# Nanobody changes against a Planctomycetota cupin domain protein

The nanobody covered a patch of strands and loops on a cupin domain protein from Planctomycetota, where aromatic and aliphatic side chains lay beside polar and charged ones. All structures and binding effects described here were model predictions, and none came from an experiment.

Target sequence (possibly one domain of the protein): MDIPQVINAGDASIGDMGQGYLVTGKNVDLRRWDEEPGNACQSSCRDYETVGYLISGQMEIEINGQCATLNPGDSWLVPAGAKHHYRIIETIVAIEATSPPGRFQHKDE

Starting nanobody: DVQLQESGGGLVQAGGSLRLSCAASGSILSLDAIGWWRQAPGKEREFVARINLFGSIKLADSVKGRFTISIDSAENTLALQMNRLKPEDTAVYYCFAVLLRRYWGQGTQVTVSS

Predicted starting complex, target first:
């Protein structure tokens, strides 16, 4: 895609994990999360690198056994291949970017 | 590949309860999402409930307050507790999982009679 792409917030499609797909470029994408606390303990390991930014709420992240509490304004890095776990403490709004795009070639389907 | 097997479907009278289970071939806690969709005869498959990688639960509006979704990590199973069932809940219920792509179970029939 060689032209500018603009995604209005209300037009973002929602993936199976609840992610809002924002813009998707050749080498990076952007996605939005709106998540409430839950009781399940899930972990993930992805073949792409992810950086995130917490707009509101509070969450805990564990990456390769290291835990941190994230507050609004905090950012994080999940290296490709790193086992990670999230726990929502207070309802969040967050954005993440992935490289390569997590949406491309069924990586997030 | 993720293999999913549903169980617990059957015939139940309106107002009754039923508990569906879904077994997964790998660790259920390592999935990015796991949940339920259903398909009534002649209709499109519709979302029911899921738990995602944040441990966050989403339920379809039509089942909120009646259905509960949970994971039994010791048994490595997903459960759907369905209470106050209505004839409109009659459908084949499919377990689904997300790990890089979407996977489906074979489905289990739930029939709610008046």
């Amino acid at each position: 895609m060689d032209i500018p792409q603009v995604i209005n917030a209300g037009d973002a499609s929602i993936g199976d994990m609840g992610q809002g797909y924002l813009v998707t470029g050749k080498n990076v994408d952007l996605r939005r999360w709106d998540e409430e606390p839950g009781n399940a303990c899930q972990s993930s390991c992805r073949d792409y690198e992810t950086v995130g930014y917490l707009i509101s709420g509070q969450m805990e992240i564990e990456i390769n056994g290291q835990c941190a509490t994230l507050n609004p304004g905090d950012s994080w890095l999940v290296p490709a291949g790193a086992k990670h776990h999230y726990r929502i403490i207070e309802t969040i709004v967050a954005i993440e970017a992935t490289s390569p795009p997590g949406r491309f070639q069924h990586k997030d389907e | 590949d993720v293999q999913l097997q549903e169980s617990g479907g059957g015939l139940v009278q309106a107002g009754g309860s039923l508990r569906l289970s879904c077994a997964a071939s790998g660790s259920i806690l390592s999935l990015d999402a796991i949940g339920w969709w259903r398909q009534a005869p002649g209709k499109e498959r519709e979302f029911v409930a899921r738990i995602n990688l944040f441990g966050s639960i989403k339920l379809a509006d039509s089942v909120k307050g009646r259905f509960t979704i949970s994971i039994d990590s010791a048994e490595n199973t997903l459960a759907l507790q369905m209470n106050r069932l209505k004839p409109e809940d009659t459908a084949v219920y499919y377990c689904f999982a997300v790990l890089l792509r979407r996977y489906w179970g074979q489905g289990t029939q739930v029939t709610v009679s008046s």

Numbering ran sequentially along each chain, without an antibody scheme. Each candidate was built from the incumbent, the best design so far, and compared with it.

## L29F and L53Y

In the binder's CDR1, Leu29 shared a backbone hydrogen bond with target Ser43. In CDR2, Leu53 rested against target Met17, Trp33 and Tyr86. The binding prediction for L29F with L53Y was a loss, and the starting design stayed. The candidate could not be placed reliably, perhaps because one or both rings were too bulky.

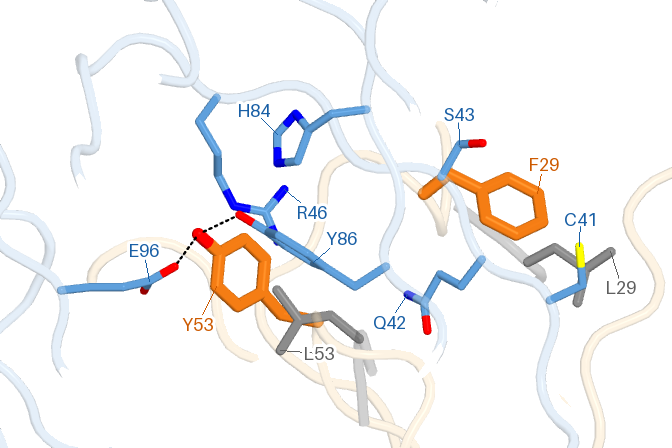
L29F and L53Y with target Gln42, Ser43 and Tyr86, showing old side chains in gray, new ones in orange and target residues in blue. These views use one predicted model apiece and draw its polar contacts as dashes; the text follows the consensus of the predictions, so the two can differ.

## L31T and L100G

The backbone of binder Leu31 hydrogen-bonded to target Gln42, while Leu100 in CDR3 grazed target His106 and Glu109. With L31T and L100G, the predicted outcome was an improvement, and this candidate became the incumbent.

Thr31 only brushed target Gln42 and Ser43, and Gly100 lay lightly along target residues 106 to 109. Elsewhere, binder Leu29 gained packing against target Cys41, and binder Asn52 a backbone hydrogen bond to target Gln42. Shedding leucine bulk may have let the loops settle, though neither change was tested alone.

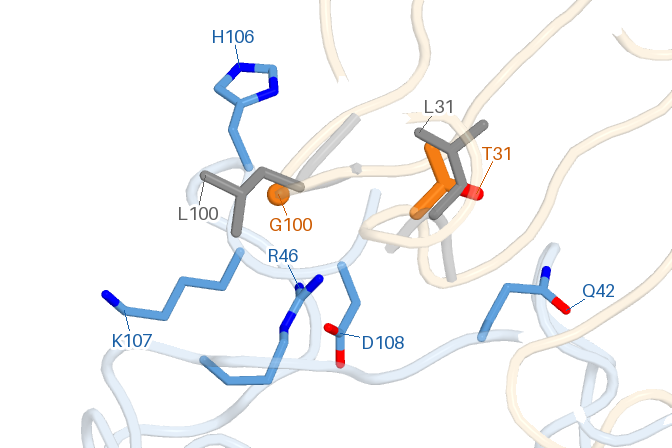
L31T and L100G with target Gln42, Arg46 and His106 to Asp108.

## L29M and T31N

Binder Leu29 now contacted target Cys41 and Ser43, and Thr31 skimmed target Gln42 and Ser43. Together, L29M and T31N weakened predicted affinity and were dropped. Met29 kept the leucine's contacts, and the Asn31 backbone bonded to target Gln42, but binder Asn52 lost its bond to that residue. This exchange did not clearly explain the decline.

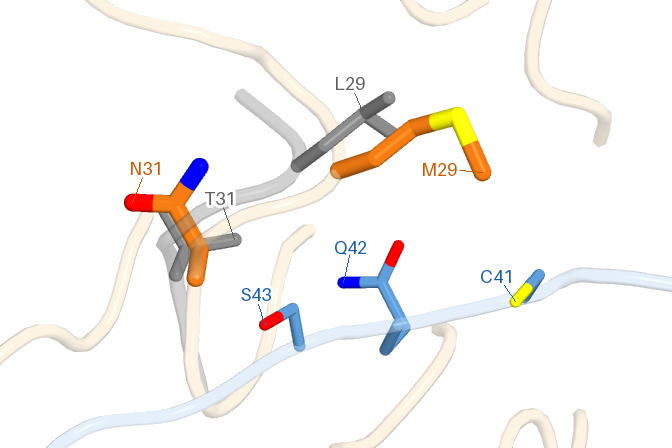
L29M and T31N with target Cys41, Gln42 and Ser43.

## T31D, F96W and G100A

All three binder positions made light contact: Thr31 with target Gln42 and Ser43, Phe96 with target Asp16, and Gly100 with target residues 106 to 109. The variant's modelled grip was looser, so the incumbent stood.

Trp96 packed against target Asp16, but Asp31 and Ala100 held no stable contact. The Leu29 packing on target Cys41 and the Asn52 bond to target Gln42 also disappeared, and these losses may have outweighed the larger ring's contribution.

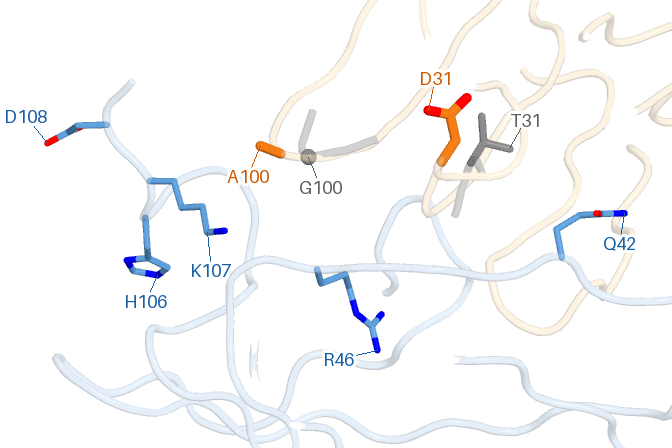
T31D and G100A with target Gln42, Arg46 and His106 to Asp108.

## G100K and R102Q

Binder Gly100 grazed target residues 106 to 109, and Arg102 packed against target Asp16 in a salt bridge. G100K with R102Q gave a large predicted affinity loss and was discarded. No dependable binding mode emerged. Glutamine cannot form a salt bridge, and lysine needs far more room than glycine, so either could have been responsible.

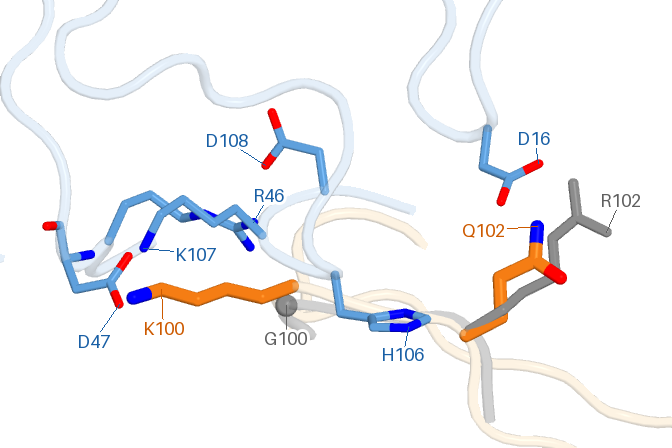
G100K and R102Q, overlaid on the incumbent's pose, with target Asp16, Arg46 and His106 to Asp108.

## D32F, A33Y and I51Q

Binder Asp32 packed against target Met17 and Arg46, hydrogen-bonded to Ser44 and formed a salt bridge with Arg46. Binder Ala33 brushed target Asp16 and Met17, and Ile51 brushed target Gln42. The computed binding call was a large loss, leaving the incumbent in place. The complex was too uncertain to read, but phenylalanine could supply neither of the aspartate's polar interactions, and Tyr33 may have added crowding.

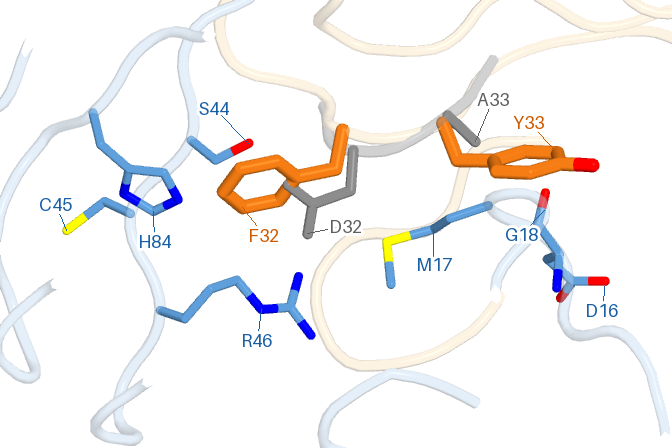
D32F and A33Y, overlaid on the incumbent's pose, with target Asp16, Met17, Ser44 and Arg46.

## L53Y and G55Y

Binder Leu53 sat against target Met17, Trp33 and Tyr86, and Gly55 shared a backbone hydrogen bond with target Asn39. With tyrosine at both positions, the predicted outcome was a steep decline, and the pair was rejected. The candidate found no trustworthy position on the target, plausibly because this part of CDR2 lay too close to the surface for the added rings.

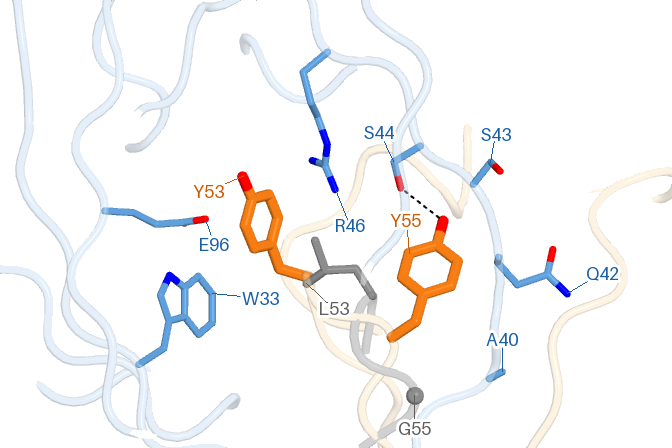
L53Y and G55Y with target Trp33, Ala40 and Gln42 to Ser44.

## R50S

Arg50 in the binder's CDR2 made only glancing contact with target Asp16, Met17 and Gly18. R50S sharply weakened predicted affinity and was not kept. The binding mode became uncertain, which such light contacts did not explain. The long side chain may have filled space or supported neighbouring loops in a way serine could not.

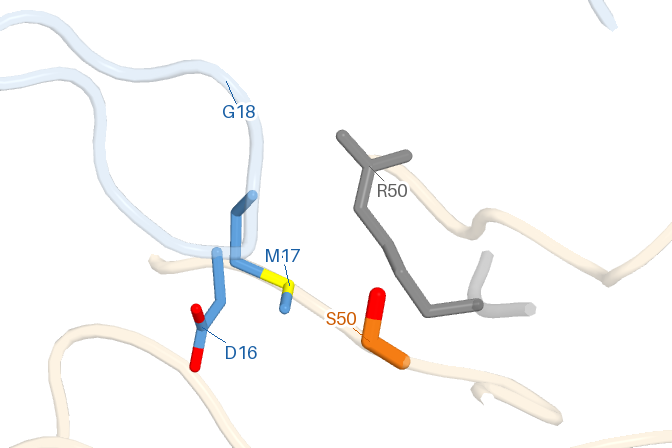
R50S with target Asp16, Met17 and Gly18.

## L29H

Binder Leu29 packed against target Cys41 and paired its backbone with target Ser43. The L29H variant's predicted grip was tighter, and it became the incumbent.

His29 kept the Ser43 bond and added hydrogen bonds to target Gln42 and the Cys41 backbone. The backbones of binder Ile28 and Thr31 also bonded to target Gln42, while binder Asn52 let go of it. Histidine's ring can donate and accept hydrogen bonds, which probably suited this polar loop better than a hydrocarbon side chain did.

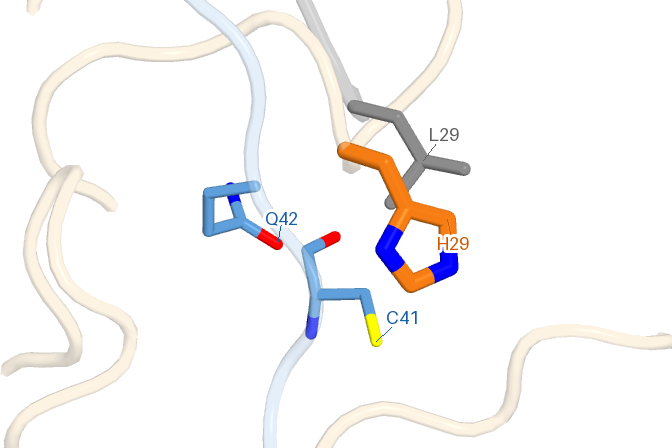
L29H with target Cys41 and Gln42.

## L53S, F54Y and G100R

Binder Leu53 contacted target Met17, Trp33 and Tyr86, and Phe54 packed against target Trp33, Glu35, Tyr86 and Ile88. Binder Gly100 now shared a backbone hydrogen bond with target Glu109. The three changes brought a large predicted affinity loss and were dropped.

No reliable complex was obtained. Ser53 removed hydrophobic surface, Tyr54 brought a hydroxyl to a largely nonpolar site, and Arg100 added bulk at a backbone contact. Any of these might have mattered.

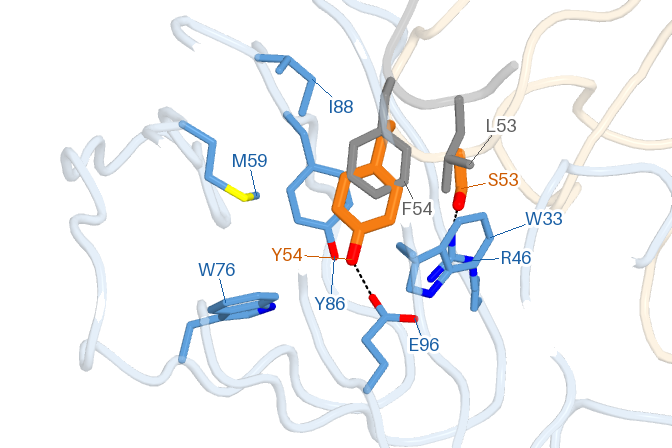
L53S and F54Y with target Trp33, Met59, Tyr86 and Ile88.

## F54L, R101S and R102A

Binder Phe54 lay against target Trp33, Glu35, Tyr86 and Ile88, Arg101 skimmed target His106, and Arg102 formed its salt bridge with target Asp16. The binding prediction was a heavy loss, and the incumbent remained. The candidate's placement was unresolved. Giving up an aromatic ring and a salt bridge together probably removed support from separate parts of the interface.

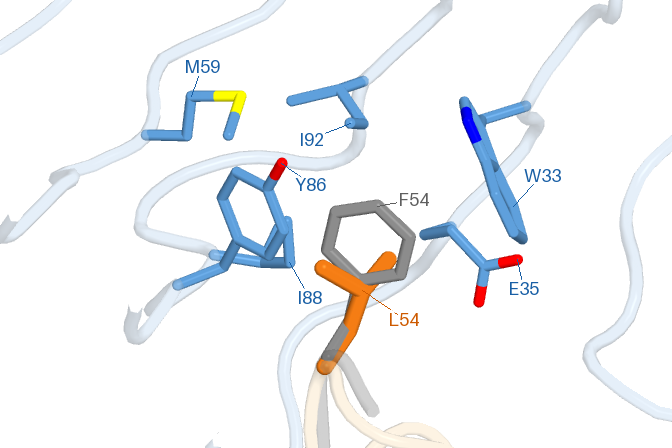
F54L, overlaid on the incumbent's pose, with target Trp33, Glu35, Tyr86 and Ile88.

## R50I, G55S and V98A

Binder Arg50 grazed target residues 16 to 18, Gly55 now only brushed target residues 38 to 40 and Gln42, and Val98 packed against target Asp16. The predicted outcome for the three changes was a large improvement, and all were carried forward.

Ile50 packed against target Met17. Ser55 rested on target Ala40 and hydrogen-bonded to the Gln42 backbone, while Ala98 kept only slight contact with target Asp16. Binder Leu53 also reached target Ser44, and binder Lys58 gained a hydrogen bond to the target's Asp34 backbone and a salt bridge with Glu35.

CDR2 appeared to seat more fully. Isoleucine offered methionine a hydrophobic partner, which serine at position 50 could not, and Ser55 added a hydroxyl with little bulk. No single change could be given the credit.

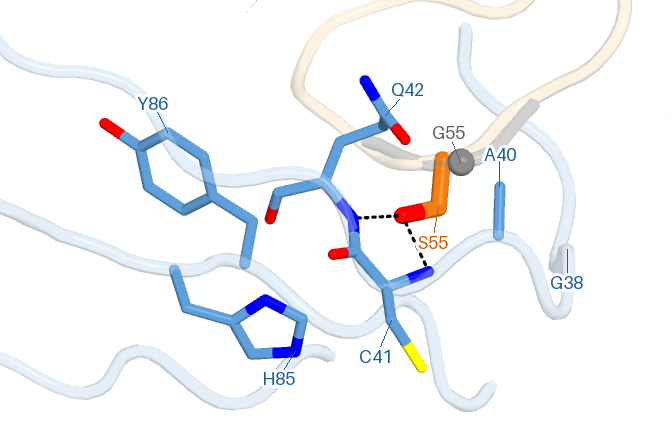
G55S with target Gly38, Ala40, Cys41 and Gln42.

## A33N

The methyl group of binder Ala33 now packed against target Met17. A33N greatly weakened predicted affinity and was discarded. The model could not settle on a complex. Together with the earlier Tyr33 candidate, this suggested little tolerance for larger or more polar groups beside the methionine.

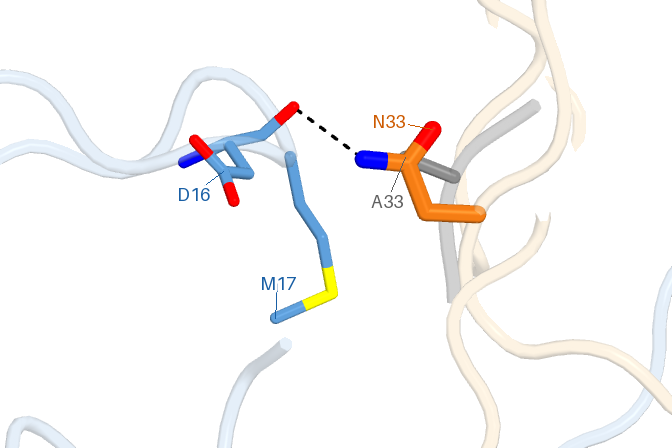
A33N with target Asp16 and Met17.

## F54M

Binder Phe54 still rested on target Trp33, Glu35, Tyr86 and Ile88. The F54M variant's modelled grip was much looser, and phenylalanine stayed. No convincing bound arrangement emerged. Methionine is hydrophobic but flexible, so the site probably favored a flat, rigid ring, a reading that also fitted the Leu54 candidate.

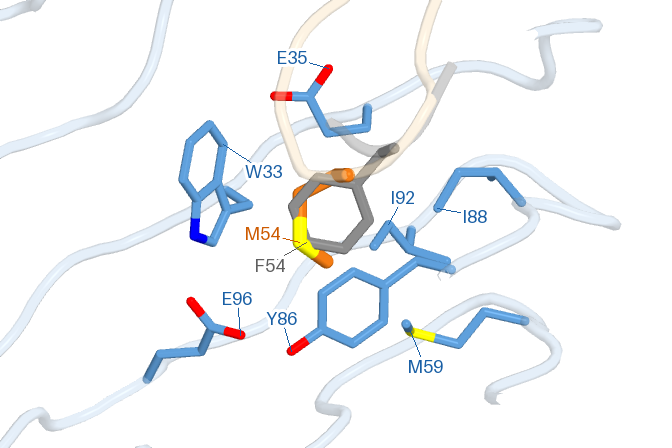
F54M with target Trp33, Glu35, Met59, Tyr86 and Ile88.

## I51S and L53Y

Binder Ile51 packed against target Gln42, and Leu53 against target Met17, Trp33, Ser44 and Tyr86. I51S with L53Y gave a large predicted affinity loss and was rejected. Its placement was unreliable, as with every Tyr53 candidate so far, although the loss of isoleucine's packing could also have contributed.

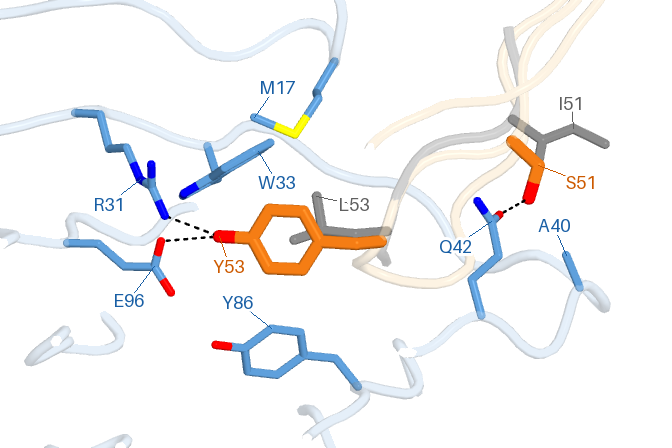
I51S and L53Y with target Met17, Trp33, Gln42 and Tyr86.

## S56K and R101S

Binder Ser56 lay against target Glu35, hydrogen-bonding to it and to the Glu36 backbone, while Arg101 grazed target His106. The computed binding call was a large loss, so the incumbent held. There was no dependable complex to inspect. Lysine complemented the glutamates in charge but was probably too long to reproduce serine's close hydrogen bonds. A cost from R101S could not be excluded.

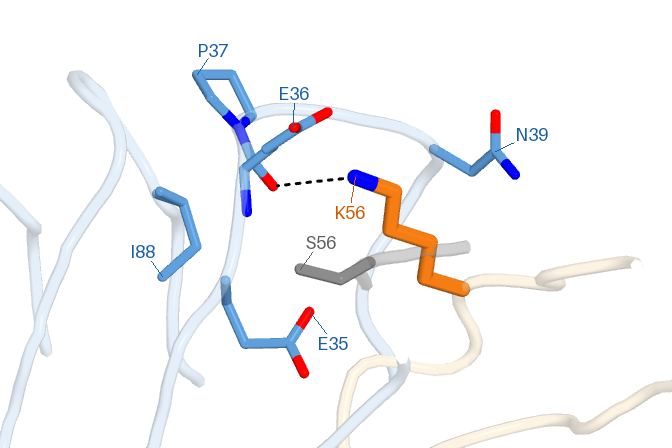
S56K with target Glu35, Glu36, Pro37 and Asn39.

## L53F

Binder Leu53 nestled against target Met17, Trp33, Ser44 and Tyr86. With L53F alone, the predicted outcome was a steep decline, and leucine was retained. The binding mode was again uncertain. Phenylalanine lacks tyrosine's hydroxyl, so ring size or shape was the likelier obstacle for both, while the Ser53 candidate was consistent with a need for some hydrophobic bulk.

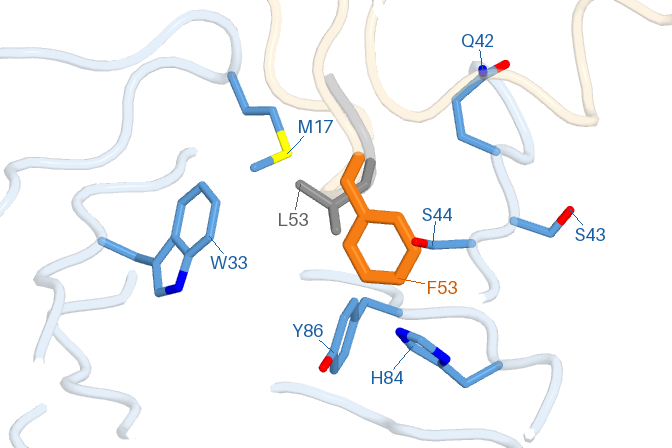
L53F, overlaid on the incumbent's pose, with target Met17, Trp33, Ser44 and Tyr86.

## The resulting design

The best design carried L29H, L31T, R50I, G55S, V98A and L100G. It was predicted to bind far better than the starting nanobody, and its interface was modelled with confidence.

Final sequence: DVQLQESGGGLVQAGGSLRLSCAASGSIHSTDAIGWWRQAPGKEREFVAIINLFSSIKLADSVKGRFTISIDSAENTLALQMNRLKPEDTAVYYCFAALGRRYWGQGTQVTVSS

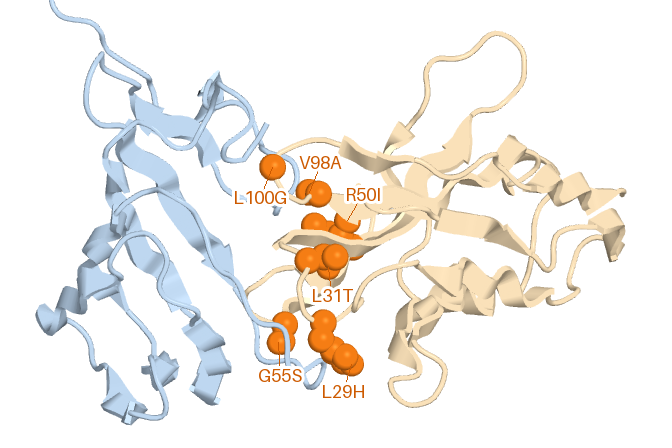
The whole final complex, with the target in pale blue, the binder in pale orange and side chains that differ from the start as orange spheres.

## What the target favored

The predictions favored a closely fitted hydrophobic centre: binder Leu53 and Phe54 against target Trp33 and Tyr86, with Ala33, Ile50 and Leu53 around target Met17. Position 53 appeared to need a medium aliphatic side chain, 54 a phenyl ring, and 33 a small nonpolar group.

Around that centre, they favored well-placed polar partners. Binder His29, Thr31 and Ser55 hydrogen-bonded to the target's Gln42 loop, and Asn52, Ser56 and Lys58 engaged target Glu35. Binder Asp32 paired with target Arg46, despite nearby like-charged target Asp108, and binder Arg102 paired with target Asp16. Binder Gly100 met target Glu109 backbone to backbone.

The clearest changes to avoid, each tested alone, were Asn33, Ser50, Phe53 and Met54 in the binder. The predictions also disfavored removing the Asp32 or Arg102 salt bridges and putting large side chains at 55, 56 or 100, although that evidence came only from combined changes.